# Antibody side chains on the helical face of a deaminase

The surface this antibody Fv covers on a Campylobacterota deaminase is mostly helical, with tyrosines set among charged side chains and loops along the edges.

Target: MKFVTTSDAPAAIGPYSQAVIAHGLVYTSGQLGLLPNGELADSSAGKQMYQIMKNLYYILDTAGSQLTDVIKTTIYLEDMRDFEEMNEIYTYHFKEHKPARTTIAVRSLPMGVKIMIDCVALAHTNADFG

Starting Fv: VH: EVQLQQSGAELVKPGASVKLSCTASGFTDNNIHIHWVKQRPEQGLEWIGRILLSSGNAKYDPKFQGKATITADTSSNTAYLQLSSLTSEDTAVYYCARIGEDNYWGQGTTLTVSS VL: DIVLTQSQKFMSTSVGDRVSVTCKASQNMAITVAWYQQKPGQSPKALIYSDSYRYSGVPDRFTGSGSGTDFTLTISNVQSEDLAEYFCQQDFLGPITFGGGTKLEIK

HC and LC mark the antibody's heavy and light chains, each numbered sequentially. Every effect rests on a computed assessment of a predicted interface, so neither structures nor outcomes are measured. Each variant is compared with the parent, the best design so far.

## HC N57K

Does a lysine help in CDR-H2? HC N57K is predicted to leave stability about unchanged. The asparagine only grazes target D61, whereas lysine forms a salt bridge with it and touches target N126. But HC R50 loses its own bridge to D61, so this looks like a trade.

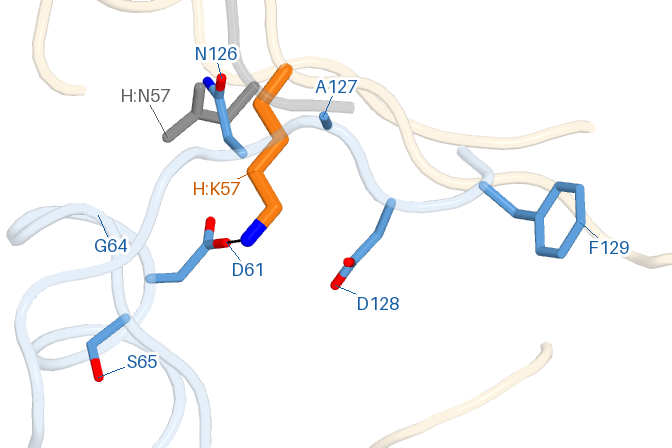
HC N57K near target D61 and N126, with the old side chain gray, the new one orange and target residues blue. Only one of the repeated predictions is pictured each time, with dashes for its possible hydrogen bonds; a bond that most other predictions lack is treated as absent in the text.

## LC T32S

Can this CDR-L1 threonine spare its methyl group? LC T32S is predicted to destabilize the complex. Threonine rests against target K47 and Y50, while serine merely brushes target K54. Other contacts shift too, but the lost packing is a likely cause.

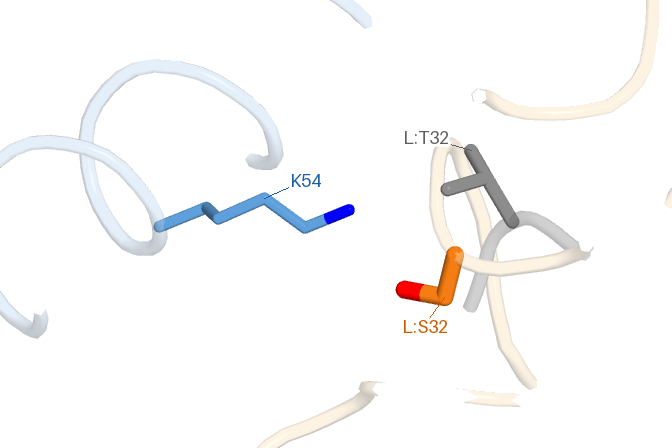
LC T32S near target K54, with the old binder overlaid on the new pose.

## HC N31Q

What does a longer amide do in CDR-H1? Predicted stability holds steady with HC N31Q. Hydrogen bonds to target T5 and T6 give way to glancing contacts, suggesting that those bonds contribute little.

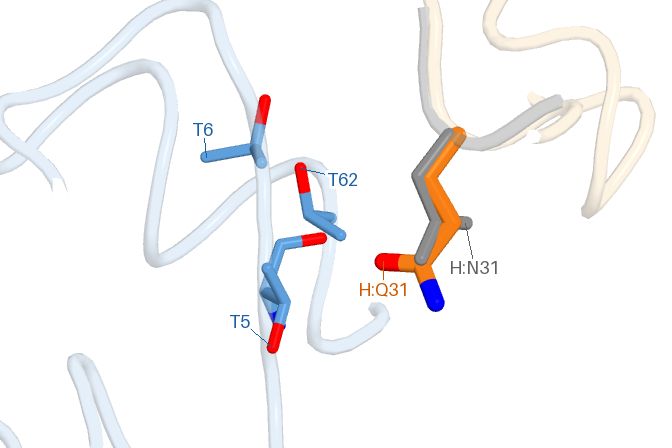
HC N31Q beside target T5, T6 and T62.

## LC D91E

And a longer acid in CDR-L3? LC D91E is predicted to stabilize the complex and becomes the parent. Aspartate forms a salt bridge with target K54. Glutamate instead lies against target Y58 and hydrogen-bonds to it, while its backbone bonds to target Y50. The extra methylene probably brings Y58 within reach.

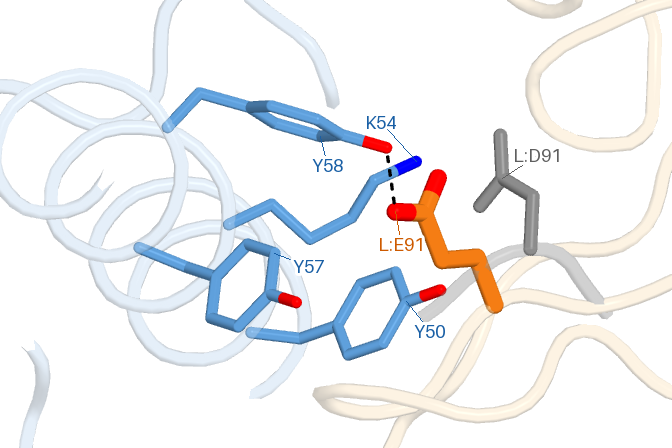
LC D91E among target Y50, K54, Y57 and Y58.

## LC F92Y

Is a hydroxyl welcome on the neighboring ring? The prediction for LC F92Y is a less stable complex. Phenylalanine sits against target Y50, Y92 and H93, and tyrosine keeps only Y92 and H93. This aromatic patch may prefer a nonpolar partner.

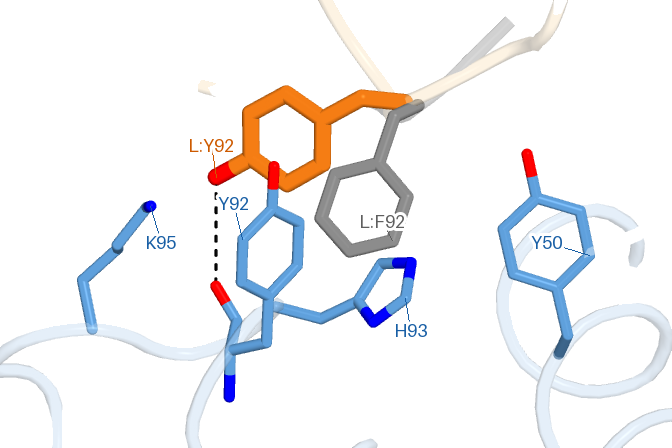
LC F92Y with target Y50, Y92 and H93.

## HC E101T

Does CDR-H3 need this acid? HC E101T makes little difference to predicted stability. Glutamate lies along target P36 and N37 and hydrogen-bonds to the N37 backbone. Threonine drops that bond and nestles against target L35 and N37, so charge seems optional here.

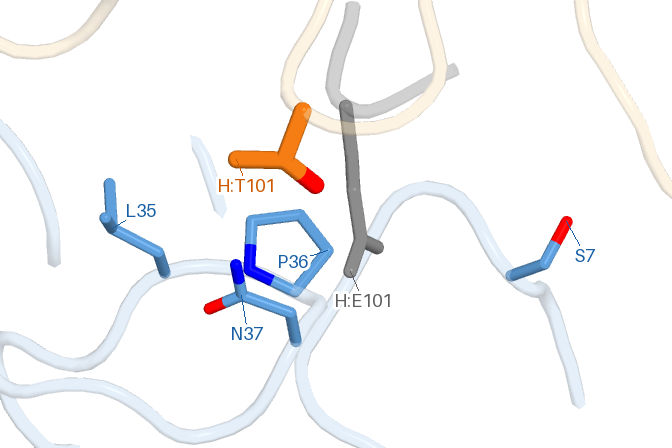
HC E101T beside target L35, P36 and N37.

## HC H33R

How does arginine fare between the target's acids? HC H33R is predicted to stabilize the complex, and it joins LC E91 in the parent. The CDR-H1 histidine hydrogen-bonds to target D8 and D61. Arginine makes salt bridges with both, stays against target Y58, and adds hydrogen bonds to target T6, T62 and the Y58 backbone. Its length and dependable positive charge appear to suit this site, although HC R50 loses contact with target Y57.

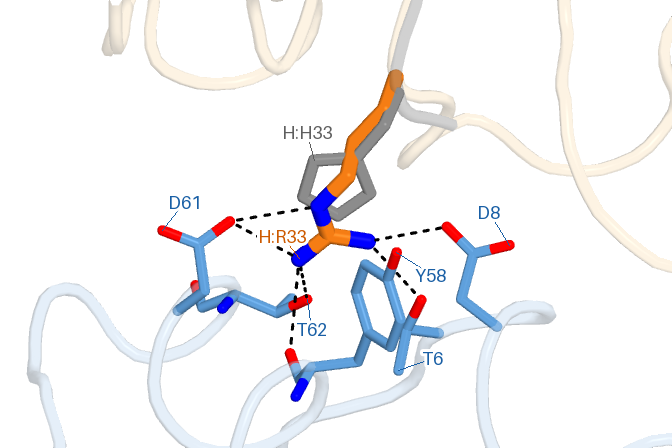
HC H33R among target T6, D8, Y58, D61 and T62.

## LC F92Y with HC R33 in place

Does tyrosine behave differently in the new parent? Again, LC F92Y is predicted to destabilize the complex. This time both rings touch target Y92 and H93, and only a contact between LC M29 and target E88 disappears. The contacts explain little, and lost Y50 packing cannot account for both results. Burying the hydroxyl may carry a cost.

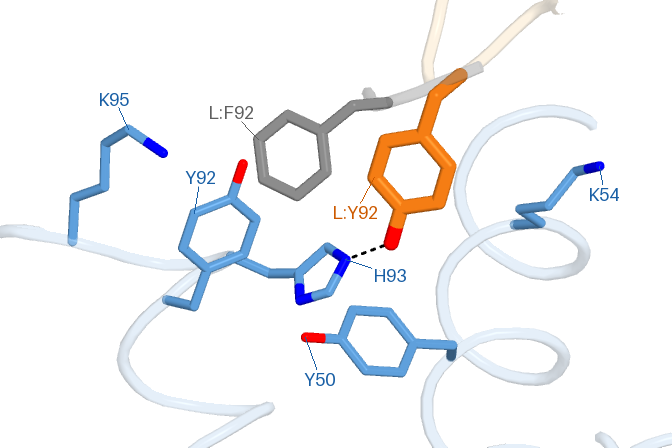
LC F92Y near target Y50, K54, Y92 and H93.

## LC E91Y

Could a ring stand in for the CDR-L3 glutamate? LC E91Y is predicted to destabilize the complex severely. The hydrogen bonds to target Y50 and Y58 vanish, leaving tyrosine leaning on target K54, and LC I31 loses its backbone bond to target K47. With aspartate and glutamate both doing better, a slim acid probably suits the space beside this lysine.

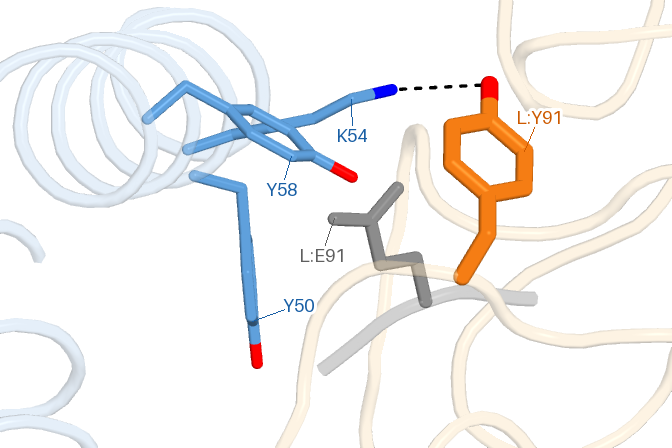
LC E91Y with target Y50, K54 and Y58.

## LC P95R

What happens when CDR-L3 gives up its proline? A more stable complex is predicted for LC P95R, which is carried forward. Neither residue makes lasting contact with the target, though HC R50 regains its hydrogen bond to target Y57. The effect may be indirect, perhaps through loop shape, but the contacts do not settle it.

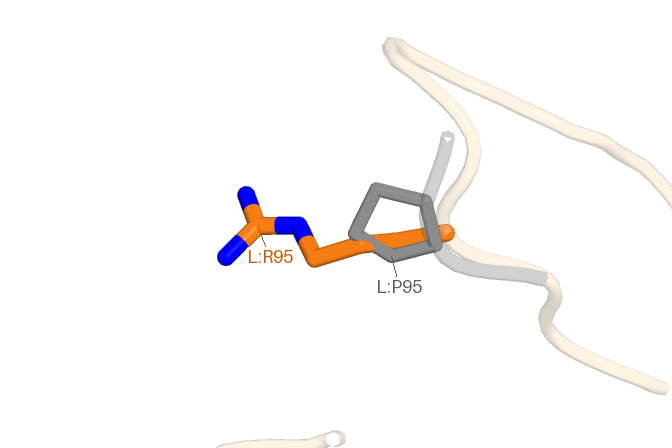
LC P95R, with no target residue close enough to draw.

## HC L52R

Is there room for another arginine by the acids? HC L52R is predicted to destabilize the complex. The CDR-H2 leucine only skims target D61 and T62, while arginine bridges to target D8 and D61. However, HC R33 loses its D61 bridge and its bonds to target T6 and the Y58 backbone. The arginines probably compete for the same site.

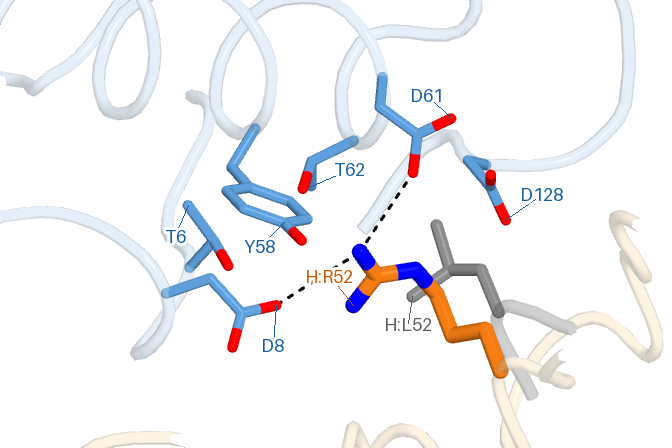
HC L52R near target T6, D8, Y58, D61 and T62.

## HC R98Q

What if CDR-H3 sheds a positive charge? With HC R98Q, the complex is predicted to be about as stable as before. Arginine hydrogen-bonds to target S7 and forms a salt bridge with target D8, whereas glutamine holds neither. HC R33 still pairs with D8, which may make this bridge redundant.

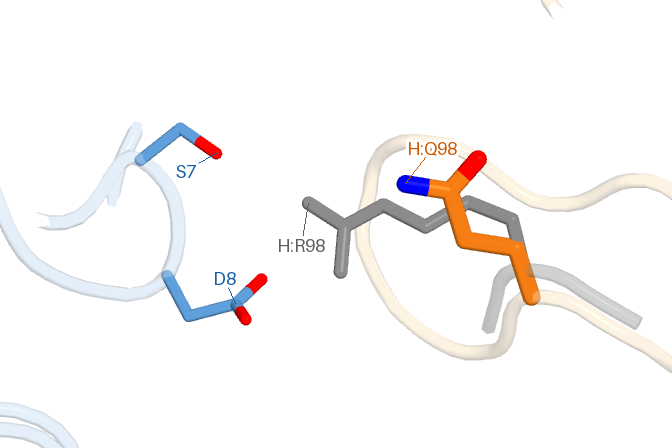
HC R98Q beside target S7 and D8.

## HC S55L

Does a larger, nonpolar residue find purchase in CDR-H2? HC S55L has no appreciable predicted effect. Serine touches target F129, while leucine lies only loosely near target D61, T62 and G64, apparently without a pocket to fill.

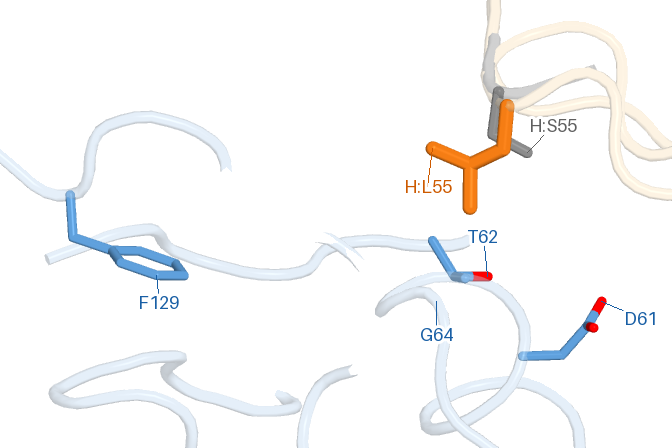
HC S55L near target D61, T62, G64 and F129.

## LC Y53D

How much does the CDR-L2 tyrosine matter? LC Y53D leaves predicted stability roughly where it was. Tyrosine covers target L35 and hydrogen-bonds to target E39 and the L40 backbone. Aspartate gives all this up and puts its negative charge near E39. The contacts do not explain why that costs so little.

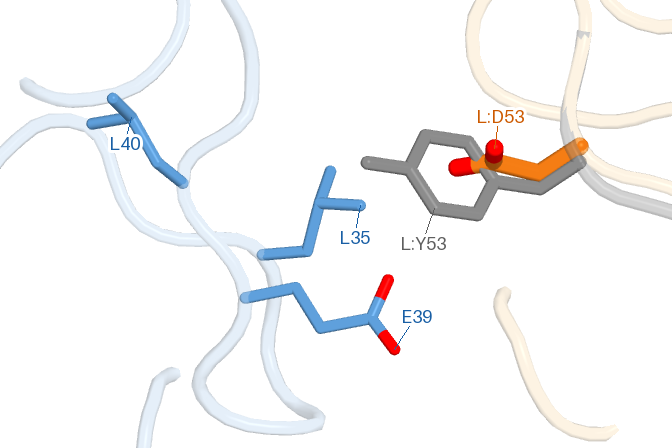
LC Y53D with target L35, E39 and L40.

## HC S54A

Is this CDR-H2 hydroxyl needed? HC S54A is predicted to be essentially neutral, consistent with neither serine nor alanine holding a steady contact with the target.

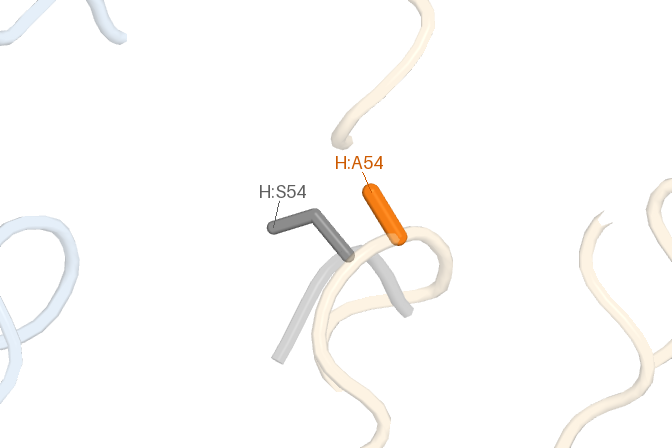
HC S54A, with no target residue near enough to show.

## HC R98K

Can lysine take over from the CDR-H3 arginine? Predicted stability scarcely moves with HC R98K. Lysine keeps the salt bridge to target D8 but drops the bond to target S7. Since glutamine is tolerated too, this position appears to ask for little.

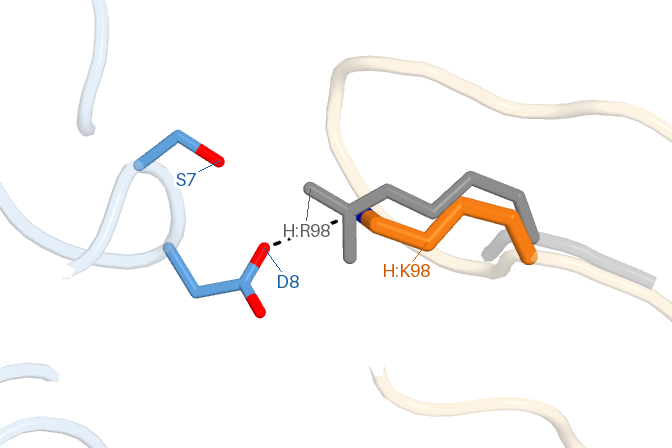
HC R98K beside target S7 and D8.

## The resulting design

The best design carries HC H33R + LC D91E + LC P95R. It is predicted to form a far more stable complex than the starting Fv, with a confidently modelled interface in which LC E91 also forms a salt bridge with target K54.

Final Fv: VH: EVQLQQSGAELVKPGASVKLSCTASGFTDNNIRIHWVKQRPEQGLEWIGRILLSSGNAKYDPKFQGKATITADTSSNTAYLQLSSLTSEDTAVYYCARIGEDNYWGQGTTLTVSS VL: DIVLTQSQKFMSTSVGDRVSVTCKASQNMAITVAWYQQKPGQSPKALIYSDSYRYSGVPDRFTGSGSGTDFTLTISNVQSEDLAEYFCQQEFLGRITFGGGTKLEIK

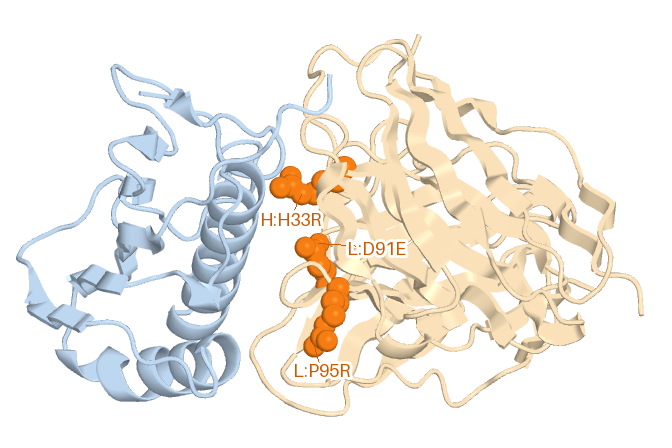
The whole final complex, with the target pale blue, the binder pale orange and side chains that differ from the start as orange spheres.

## What this target wants

The predictions favor a long, positive side chain at HC 33, spanning target D8 and D61, and a glutamate at LC 91, reaching target K54 and Y58. They also favor phenylalanine at LC 92 against target Y92 and H93, and threonine at LC 32 against target K47. Arginine is preferred to proline at LC 95, for reasons that remain unclear.

They argue against a competing arginine at HC 52, a bulky tyrosine at LC 91, an added hydroxyl at LC 92 and trimming LC 32 to serine. HC 31, 54, 55, 57, 98 and 101 and LC 53 tolerate the replacements tried, even where salt bridges or hydrogen bonds come and go.